Biochemist: What is the target, and where does the binder sit?

Structural biologist: It is a pyridoxamine 5'-phosphate oxidase N-terminal domain-containing protein from Candidatus Tectomicrobia, possibly just one domain. The site spans strands, helices and loops, mixing hydrophobic patches with many arginines.

Biochemist: The target sequence is: MAVPIPESHMRLLTEPIIAHLATIMPDGRPQVNPVWCDYDGTNVRVNAADDRQKSRNMVKRHYATVFLADGPYFWMEIRGRVIDVTKDGAMDHMHVMAKKYTGRDRYTPLREGETRVMYTIDPERVVVFGS

Our 69-residue minibinder starts as: DEDTPERRARRKREEELALRIMPELLRRLRKAAPELRASGGKNAAKTRKRYIELKQDFLMTAFQLMDQY

This is the structural model for those sequences.
């Protein structure tokens, strides 16, 4: 059951704040990358091309942490579990993301043949700091 | 699961595409920002639209760089 996001820090998910996604490498070490994310009311969603290291990490080792901050004194850590991995609707989700982060209605791929994958992350623990 | 030579080569090509675009977008944004602040007459809406489009292009390109990893 997804842990609710505290109302005090919800804007970190709804505003176009760059998230930092931590995933688990094959050797057990963390990989951390900046990503776009959104929130569907229950889960955090992240979108990546299908053959990135973070993509393979999340498929093989399904724990992920999402970190969102507005400066060093207002932040949220979402420790989650990847509960869905899908190509279905992933491009539509990228358009939603492009609107959120750029204001443009549509995402424009860097190259022809790009495959998008949407990762749904169930929050298991939420830690917040600041007010 | 490993970062194969094919994956590295694809990442390098896609990074090169985005990195070729990024410095020019930054130069255009640095030029457009003072023009927007100075505009207030009949050119204000046109200047704002151009600035917004450049910012959108920059943010999209920045995502594509982030998305390589």
């Amino acid at each position: 059951m997804a842990v609710p996001i505290p109302e005090s820090h919800m804007r970190l998910l709804t505003e176009p704040i760059i998230a930092h996604l931590a995933t688990i490498m094959p050797d057990g070490r963390p990989q951390v990358n900046p990503v776009w994310c959104d929130y569907d009311g229950t889960n955090v969603r992240v979108n990546a091309a299908d053959d990135r290291q973070k993509s393979r990490n999340m498929v093989k080792r399904h724990y992920a942490t999402v970190f969102l901050a507005d400066g060093p004194y207002f932040w949220m850590e979402i420790r989650g579990r990847v509960i869905d991995v899908t190509k279905d609707g992933a491009m539509d989700h990228m358009h939603v993301m492009a609107k959120k982060y750029t204001g443009r209605d549509r995402y424009t791929p860097l190259r022809e043949g790009e495959t998008r994958v949407m990762y749904t992350i169930d929050p298991e623990r939420v830690v917040v700091f600041g007010s | 699961d490993e970062d194969t030579p094919e994956r590295r080569a694809r990442r390098k090509r896609e990074e090169e595409l985005a990195l070729r675009i990024m410095p020019e977008l930054l130069r255009r944004l640095r030029k457009a920002a003072p023009e927007l602040r100075a505009s207030g007459g009949k050119n204000a809406a046109k200047t704002r639209k151009r600035y917004i489009e450049l910012k959108q292009d920059f943010l999209m390109t920045a995502f594509q760089l982030m998305d390589q990893y």

How are swaps judged?

Structural biologist: Every structure and effect on binding here comes from computational prediction, with nothing measured. Each mutant is compared with the baseline, the best design so far. Swapped residues are always the binder's, and the partners they touch are the target's.

Biochemist: What happens with D57Y, Q64V and M66E?

Structural biologist: On binder helix 2, D57 pairs with target R104, Q64 touches L110 and hydrogen-bonds to T108's backbone, and M66 covers I18, P34 and V35. The mutant scores far below the baseline. Both polar links vanish, and E66 reaches only P34. A charge probably suits that hydrophobic patch poorly.

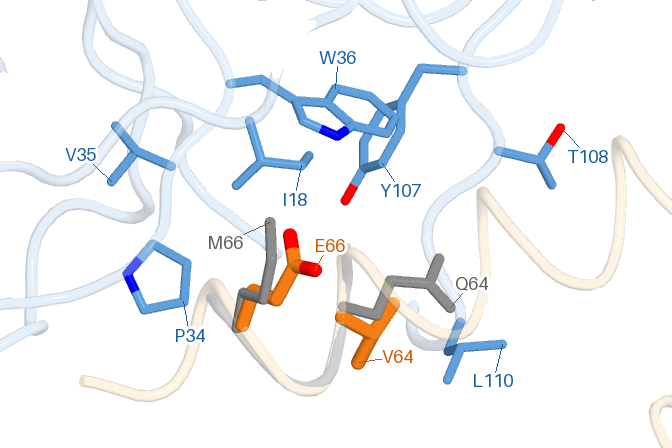
M66E and Q64V near target P34, V35 and L110, with old side chains gray, new ones orange and target residues blue. Throughout, dashed lines are the polar contacts of just the one model drawn; the discussion ignores those that don't recur across predictions.

Biochemist: And L17K, Q68F and Y69F?

Structural biologist: Binder L17 rests against target L110, Q68 grazes R52 and L110, and Y69 bonds backbone to backbone with Q53 and K54. This mutant underperforms heavily in silico. It cannot be placed reliably, so contacts offer no explanation.

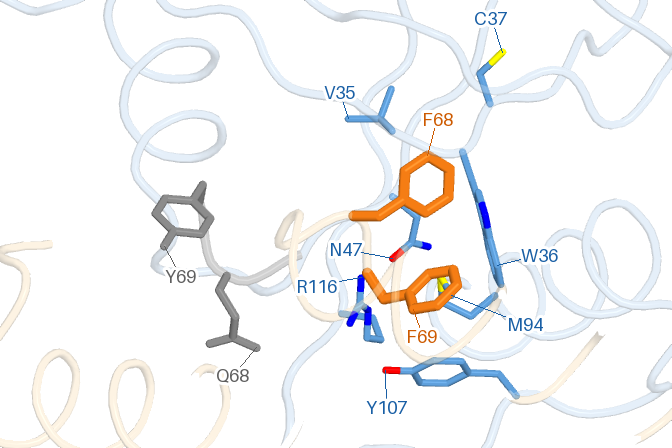
Y69F and Q68F laid onto the earlier pose, with target W36, N47 and R116.

Biochemist: What about D3N, M60I and Q68V?

Structural biologist: Binder D3 and Q68 only skim the target, while M60 lies against Y107. The mutant outperforms the starting design in silico and becomes the baseline. I60 touches both T102 and Y107, binder Q64 gains a hydrogen bond to Y107, and N3 and V68 stay peripheral. Branched isoleucine may fit more snugly, though its effect isn't isolated.

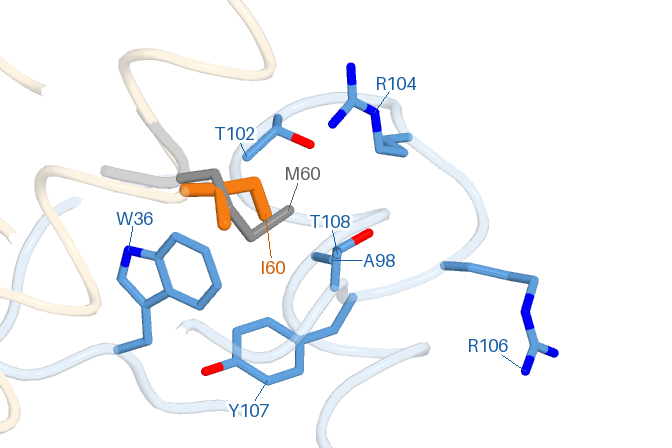
M60I beside target W36, T102 and Y107.

Biochemist: How do R10H, Q64K and D67S fare?

Structural biologist: Binder R10 pairs with target D51, Q64 bonds to Y107 and T108, and D67 forms salt bridges with R52 and R116. They score far below the baseline, with no dependable pose. Removing an acid and adding lysine beside target arginines is plausibly unfavorable.

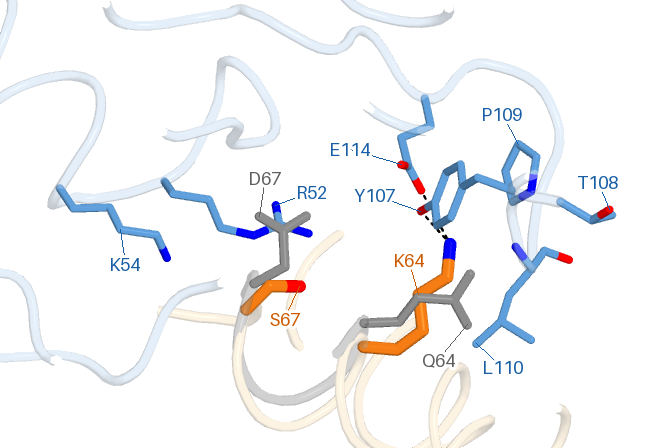
Q64K and D67S among target R52, K54, Y107 and L110.

Biochemist: Suppose we take R10K, D57R and L59I?

Structural biologist: Binder R10 and D57 pair with target D51 and R104 respectively, and L59 leans on T102. This set underperforms in silico. I59 still meets T102, but both salt bridges disappear. Lysine may lack arginine's reach, and the swap at 57 reverses a complementary charge.

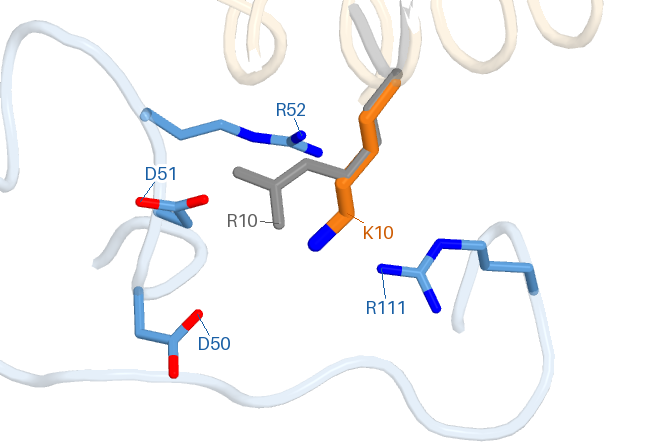
R10K near target D51, R52 and R111.

Biochemist: And G40S, I60M and Y69R?

Structural biologist: Binder G40 sits in a loop with no lasting contact, I60 touches T102 and Y107, and Y69's backbone holds Q53 and K54. The result scores far below the baseline. M60 loses T102 and R69 loses the K54 bond. That fits a preference for isoleucine at 60, though extra positive charge near target K54 could also matter.

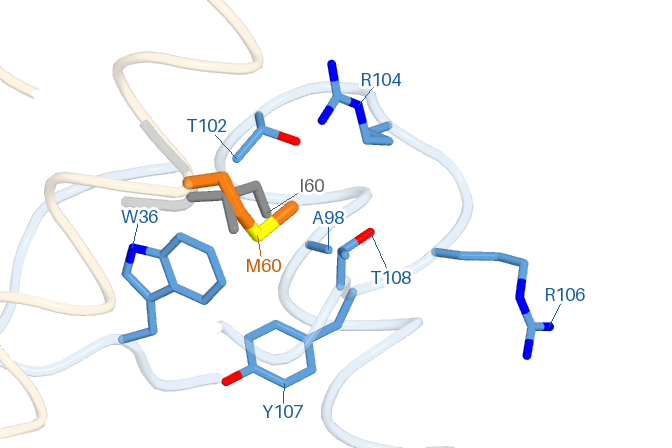
I60M beside target T102 and Y107.

Biochemist: What comes of R10Q, E53P and F63V?

Structural biologist: Binder R10 pairs with target D51, E53's backbone bonds to R104, and F63 nestles among W36, M94, Y107 and R116. The mutant underperforms by a wide margin in silico. Q10 loses the salt bridge, and V63 keeps only W36 and M94, probably underfilling the pocket. P53 retains its bond, although proline can strain a helix.

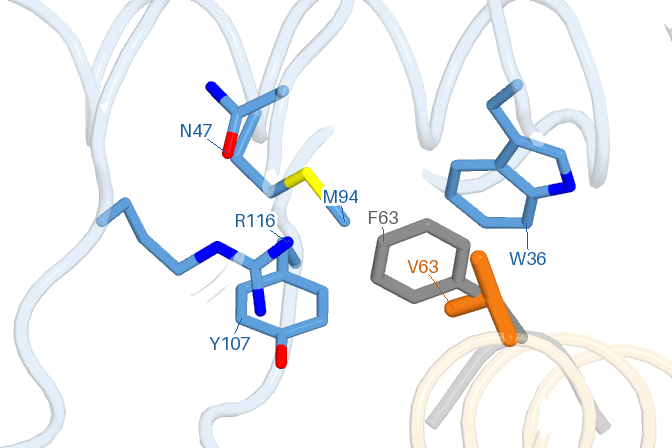
F63V among target W36, M94, Y107 and R116.

Biochemist: What about E16A, A18Y and Q64N?

Structural biologist: On binder helix 1, E16 has no stable partner and A18 just brushes L110. On helix 2, Q64 contacts Y107, T108 and L110. This mutant scores above the baseline and replaces it. Y18 lies against L110 and R111, hydrogen-bonding to the latter, N64 trades the T108 bond for one to R116, and A16 stays clear. Binder I60 also gains W36 and L110. These additions may outweigh losses such as binder D67's bridge to R52, but no single swap can take the credit.

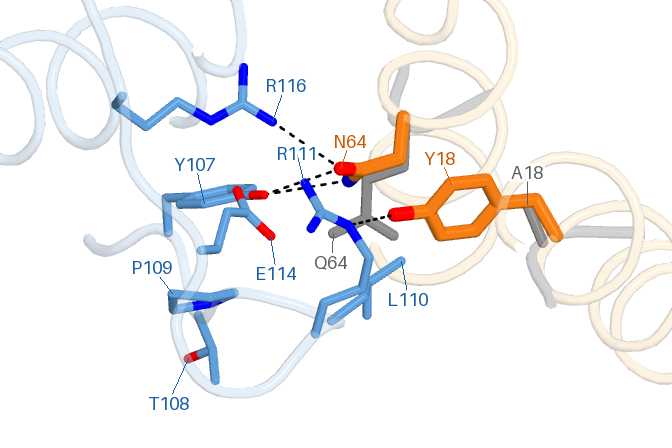
Q64N and A18Y with target Y107, L110, R111 and R116.

Biochemist: How about T4S, P23A and Y69Q?

Structural biologist: Binder T4 and P23 lack persistent contacts, while Y69's backbone bonds to Q31, Q53 and K54. The mutant scores about level with the baseline, which stays. Q69 keeps the Q53 and K54 bonds, suggesting the tyrosine ring is dispensable.

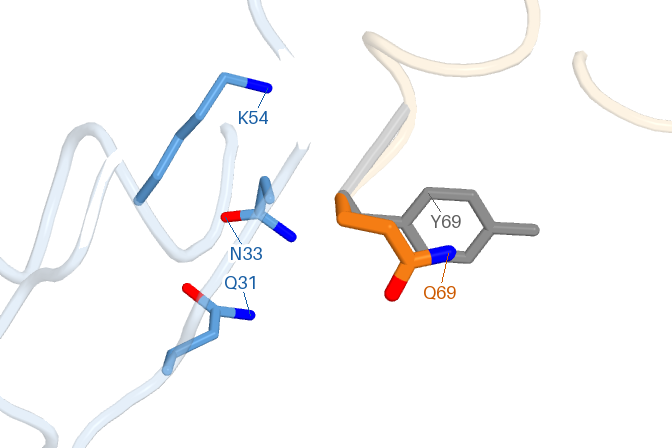
Y69Q near target Q31, N33 and K54.

Biochemist: And D57Q, N64F and Y69L?

Structural biologist: Binder D57 pairs with target R104, N64 bonds to Y107 and R116, and Y69 supplies those backbone links. In silico, the mutant underperforms severely, and its placement is uncertain. Glutamine cannot form the salt bridge, nor phenylalanine the side-chain hydrogen bonds, which may explain it.

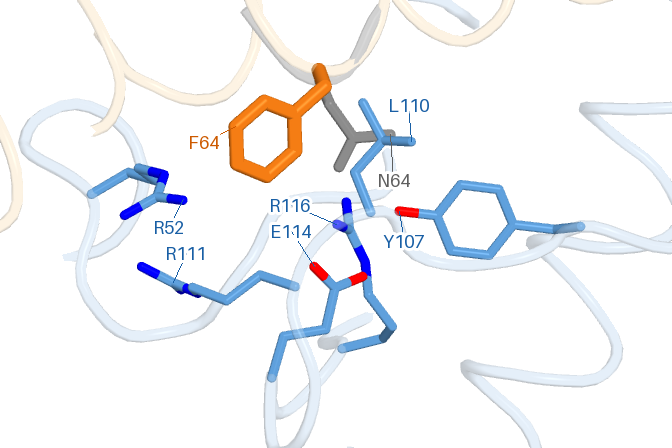
N64F among target Y107, L110 and R116.

Biochemist: What do R7N, E14Y and M66F do?

Structural biologist: Binder R7 pairs with target D51, E14 with R52 and R111, and M66 touches P34 and V35. Together they score far below the baseline. F66 adds I18 and W36, but N7 and Y14 give up the salt bridges, and binder N64 loses its R116 bond. Extra hydrophobic contact apparently cannot compensate, or the ring itself disturbs its neighbors.

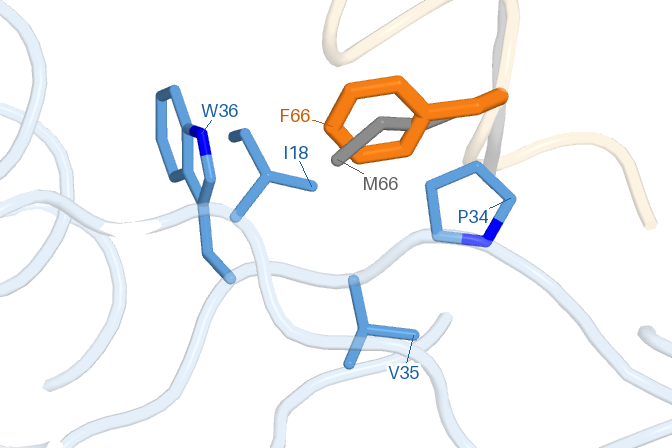
M66F against target I18, P34, V35 and W36.

Biochemist: Then E14Q, Y18W and F63L?

Structural biologist: Binder E14 bridges target R52 and R111, Y18 bonds to R111, and F63 contacts W36, M94 and R116. The mutant greatly underperforms in silico. Q14 has only a hydrogen bond to R52, W18 keeps the packing without the bond, and L63 touches W36 alone. Any of these losses could contribute.

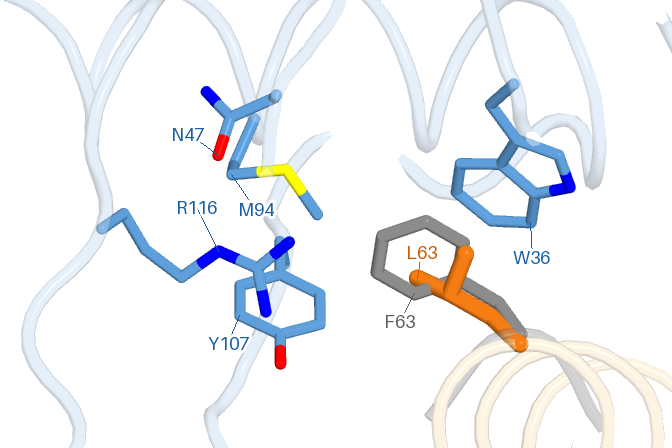
F63L near target W36, M94 and R116.

Biochemist: What about D1I, Q56T and T61V?

Structural biologist: Binder D1 touches target P26 and K60 and pairs with R61, Q56 hydrogen-bonds to T102's backbone and R104, and T61 grazes L110. This one scores below the baseline. I1 moves to D50 and D51, while V61 remains marginal. T56 keeps its packing but neither bond, probably because threonine is too short.

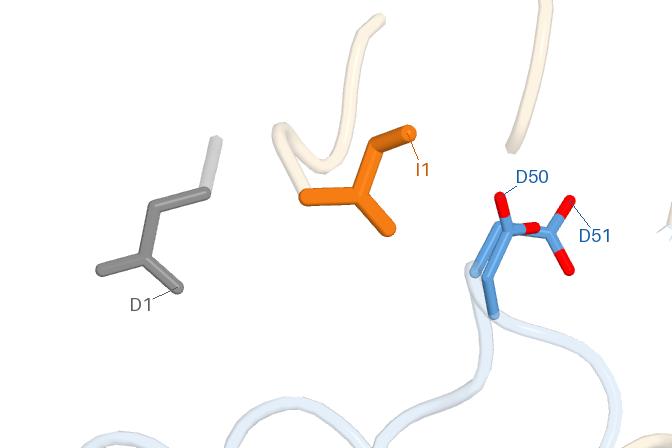
D1I near target D50 and D51, with the old binder laid onto the new pose.

Biochemist: How do E2W, I60F and F63Y compare?

Structural biologist: Binder E2 hardly reaches target R56, I60 sits among W36, T102, Y107 and L110, and F63 occupies its pocket. They score far below the baseline. Yet W2 spreads over D51, R52, Q53 and R56, F60 reaches A98, R104 and T108, and Y63 bonds to N47's backbone and R116. Binder D1 loses its partners, so the bulk may displace existing contacts, but the cause is unclear.

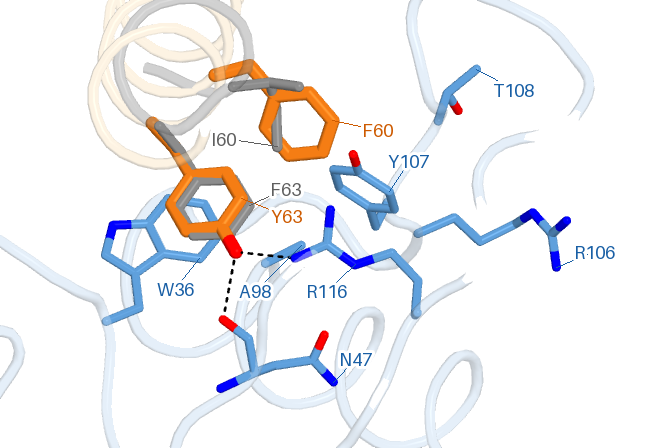
I60F and F63Y among target W36, N47, Y107 and R116.

Biochemist: And E2F, R10S and L59F?

Structural biologist: Binder E2 is marginal, R10 grips target D51, and L59 rests on T102. The mutant underperforms in silico. F2 covers the same patch as tryptophan did, and binder D1 again loses its partners. S10 makes no lasting contact and F59 only skims W36 and T102, so the new packing seems a poor trade.

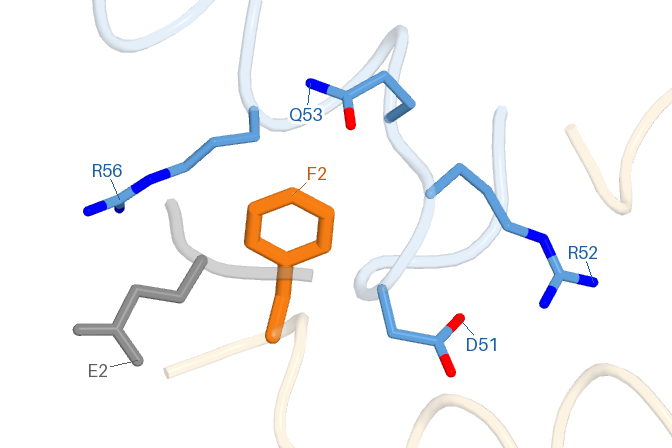
E2F near target D51, R52, Q53 and R56, with the old binder laid onto the new pose.

Biochemist: What follows from Q56N, F63Y and N64Q?

Structural biologist: Binder Q56 bonds to target T102 and R104, F63 meets W36, M94 and R116, and N64 bonds to Y107 and R116. The combination scores below the baseline. Y63 again bonds to N47 and R116, but N56 and Q64 lose their hydrogen bonds. Amide length probably matters, and tyrosine may compete for R116.

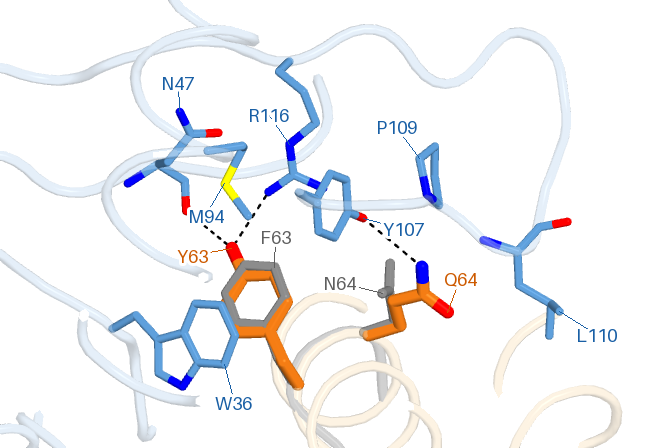
F63Y and N64Q with target N47, Y107, L110 and R116.

Biochemist: How about R10I, E53Q and D67L?

Structural biologist: Binder R10 holds target D51, E53's backbone bonds to R104, and D67 bridges K54 and R116 while bonding to A49's backbone. The mutant underperforms sharply in silico, without a trustworthy pose. Leucine is probably ill suited to aspartate's polar niche, though losing R10 may also count.

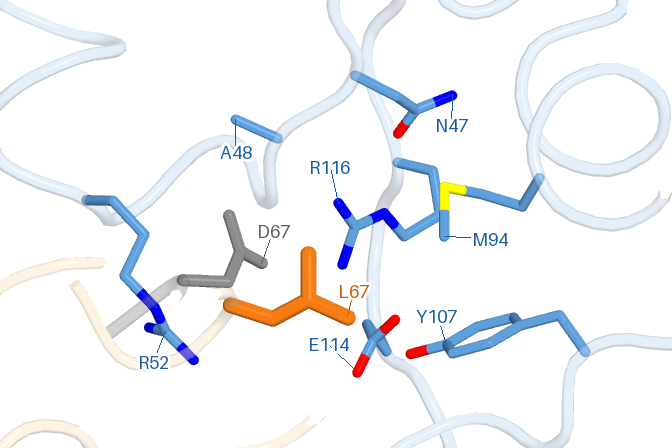
D67L near target A48, R52 and R116.

Biochemist: And E2A, D67N and Y69M?

Structural biologist: Binder E2 grazes target R56, D67 pairs with K54 and R116, and Y69 bonds through its backbone. This mutant scores far below the baseline, and no reliable arrangement emerges. Asparagine keeps aspartate's shape, so the missing charge is a likely cause, although the other swaps aren't excluded.

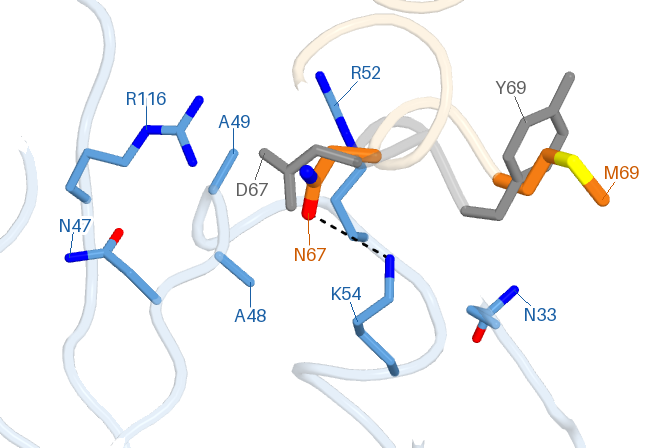
D67N and Y69M among target N33, A49, K54 and R116.

Biochemist: Which design comes out best?

Structural biologist: The one carrying D3N, M60I and Q68V plus E16A, A18Y and Q64N. It scores far above the start, with a confidently predicted interface.

Its sequence is: DENTPERRARRKREEALYLRIMPELLRRLRKAAPELRASGGKNAAKTRKRYIELKQDFLITAFNLMDVY

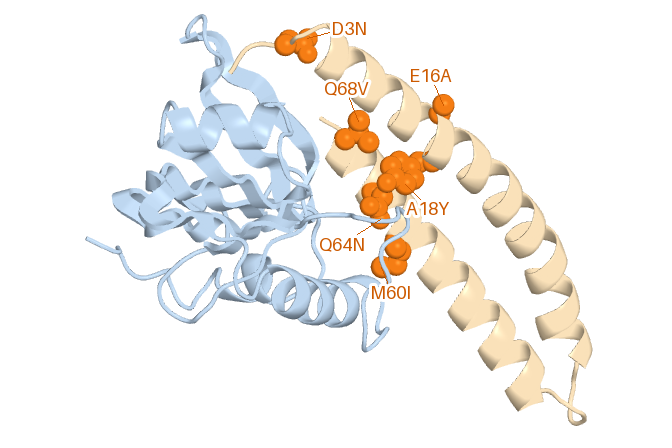
The final complex, with the target pale blue, the binder pale orange and side chains that differ from the start as orange spheres.

Biochemist: So what does this target want from a binder?

Structural biologist: Since swaps came in groups, individual preferences are inferences. The predictions favor a closely fitted hydrophobic face on binder helix 2: I60 against target T102 and Y107, F63 against W36 and M94, and M66 over P34 and V35. Around it, they favor binder acids E14, D57 and D67 facing the target's basic residues, and binder R7 and R10 facing D51. Hydrogen bonds come from tyrosine at binder position 18, glutamine at 56 and the shorter asparagine at 64, while position 69 works through its backbone.

They disfavor mutants that remove those charges, especially at binder position 67, put a charge at 66, shrink F63, or add bulky rings at the expense of existing polar contacts.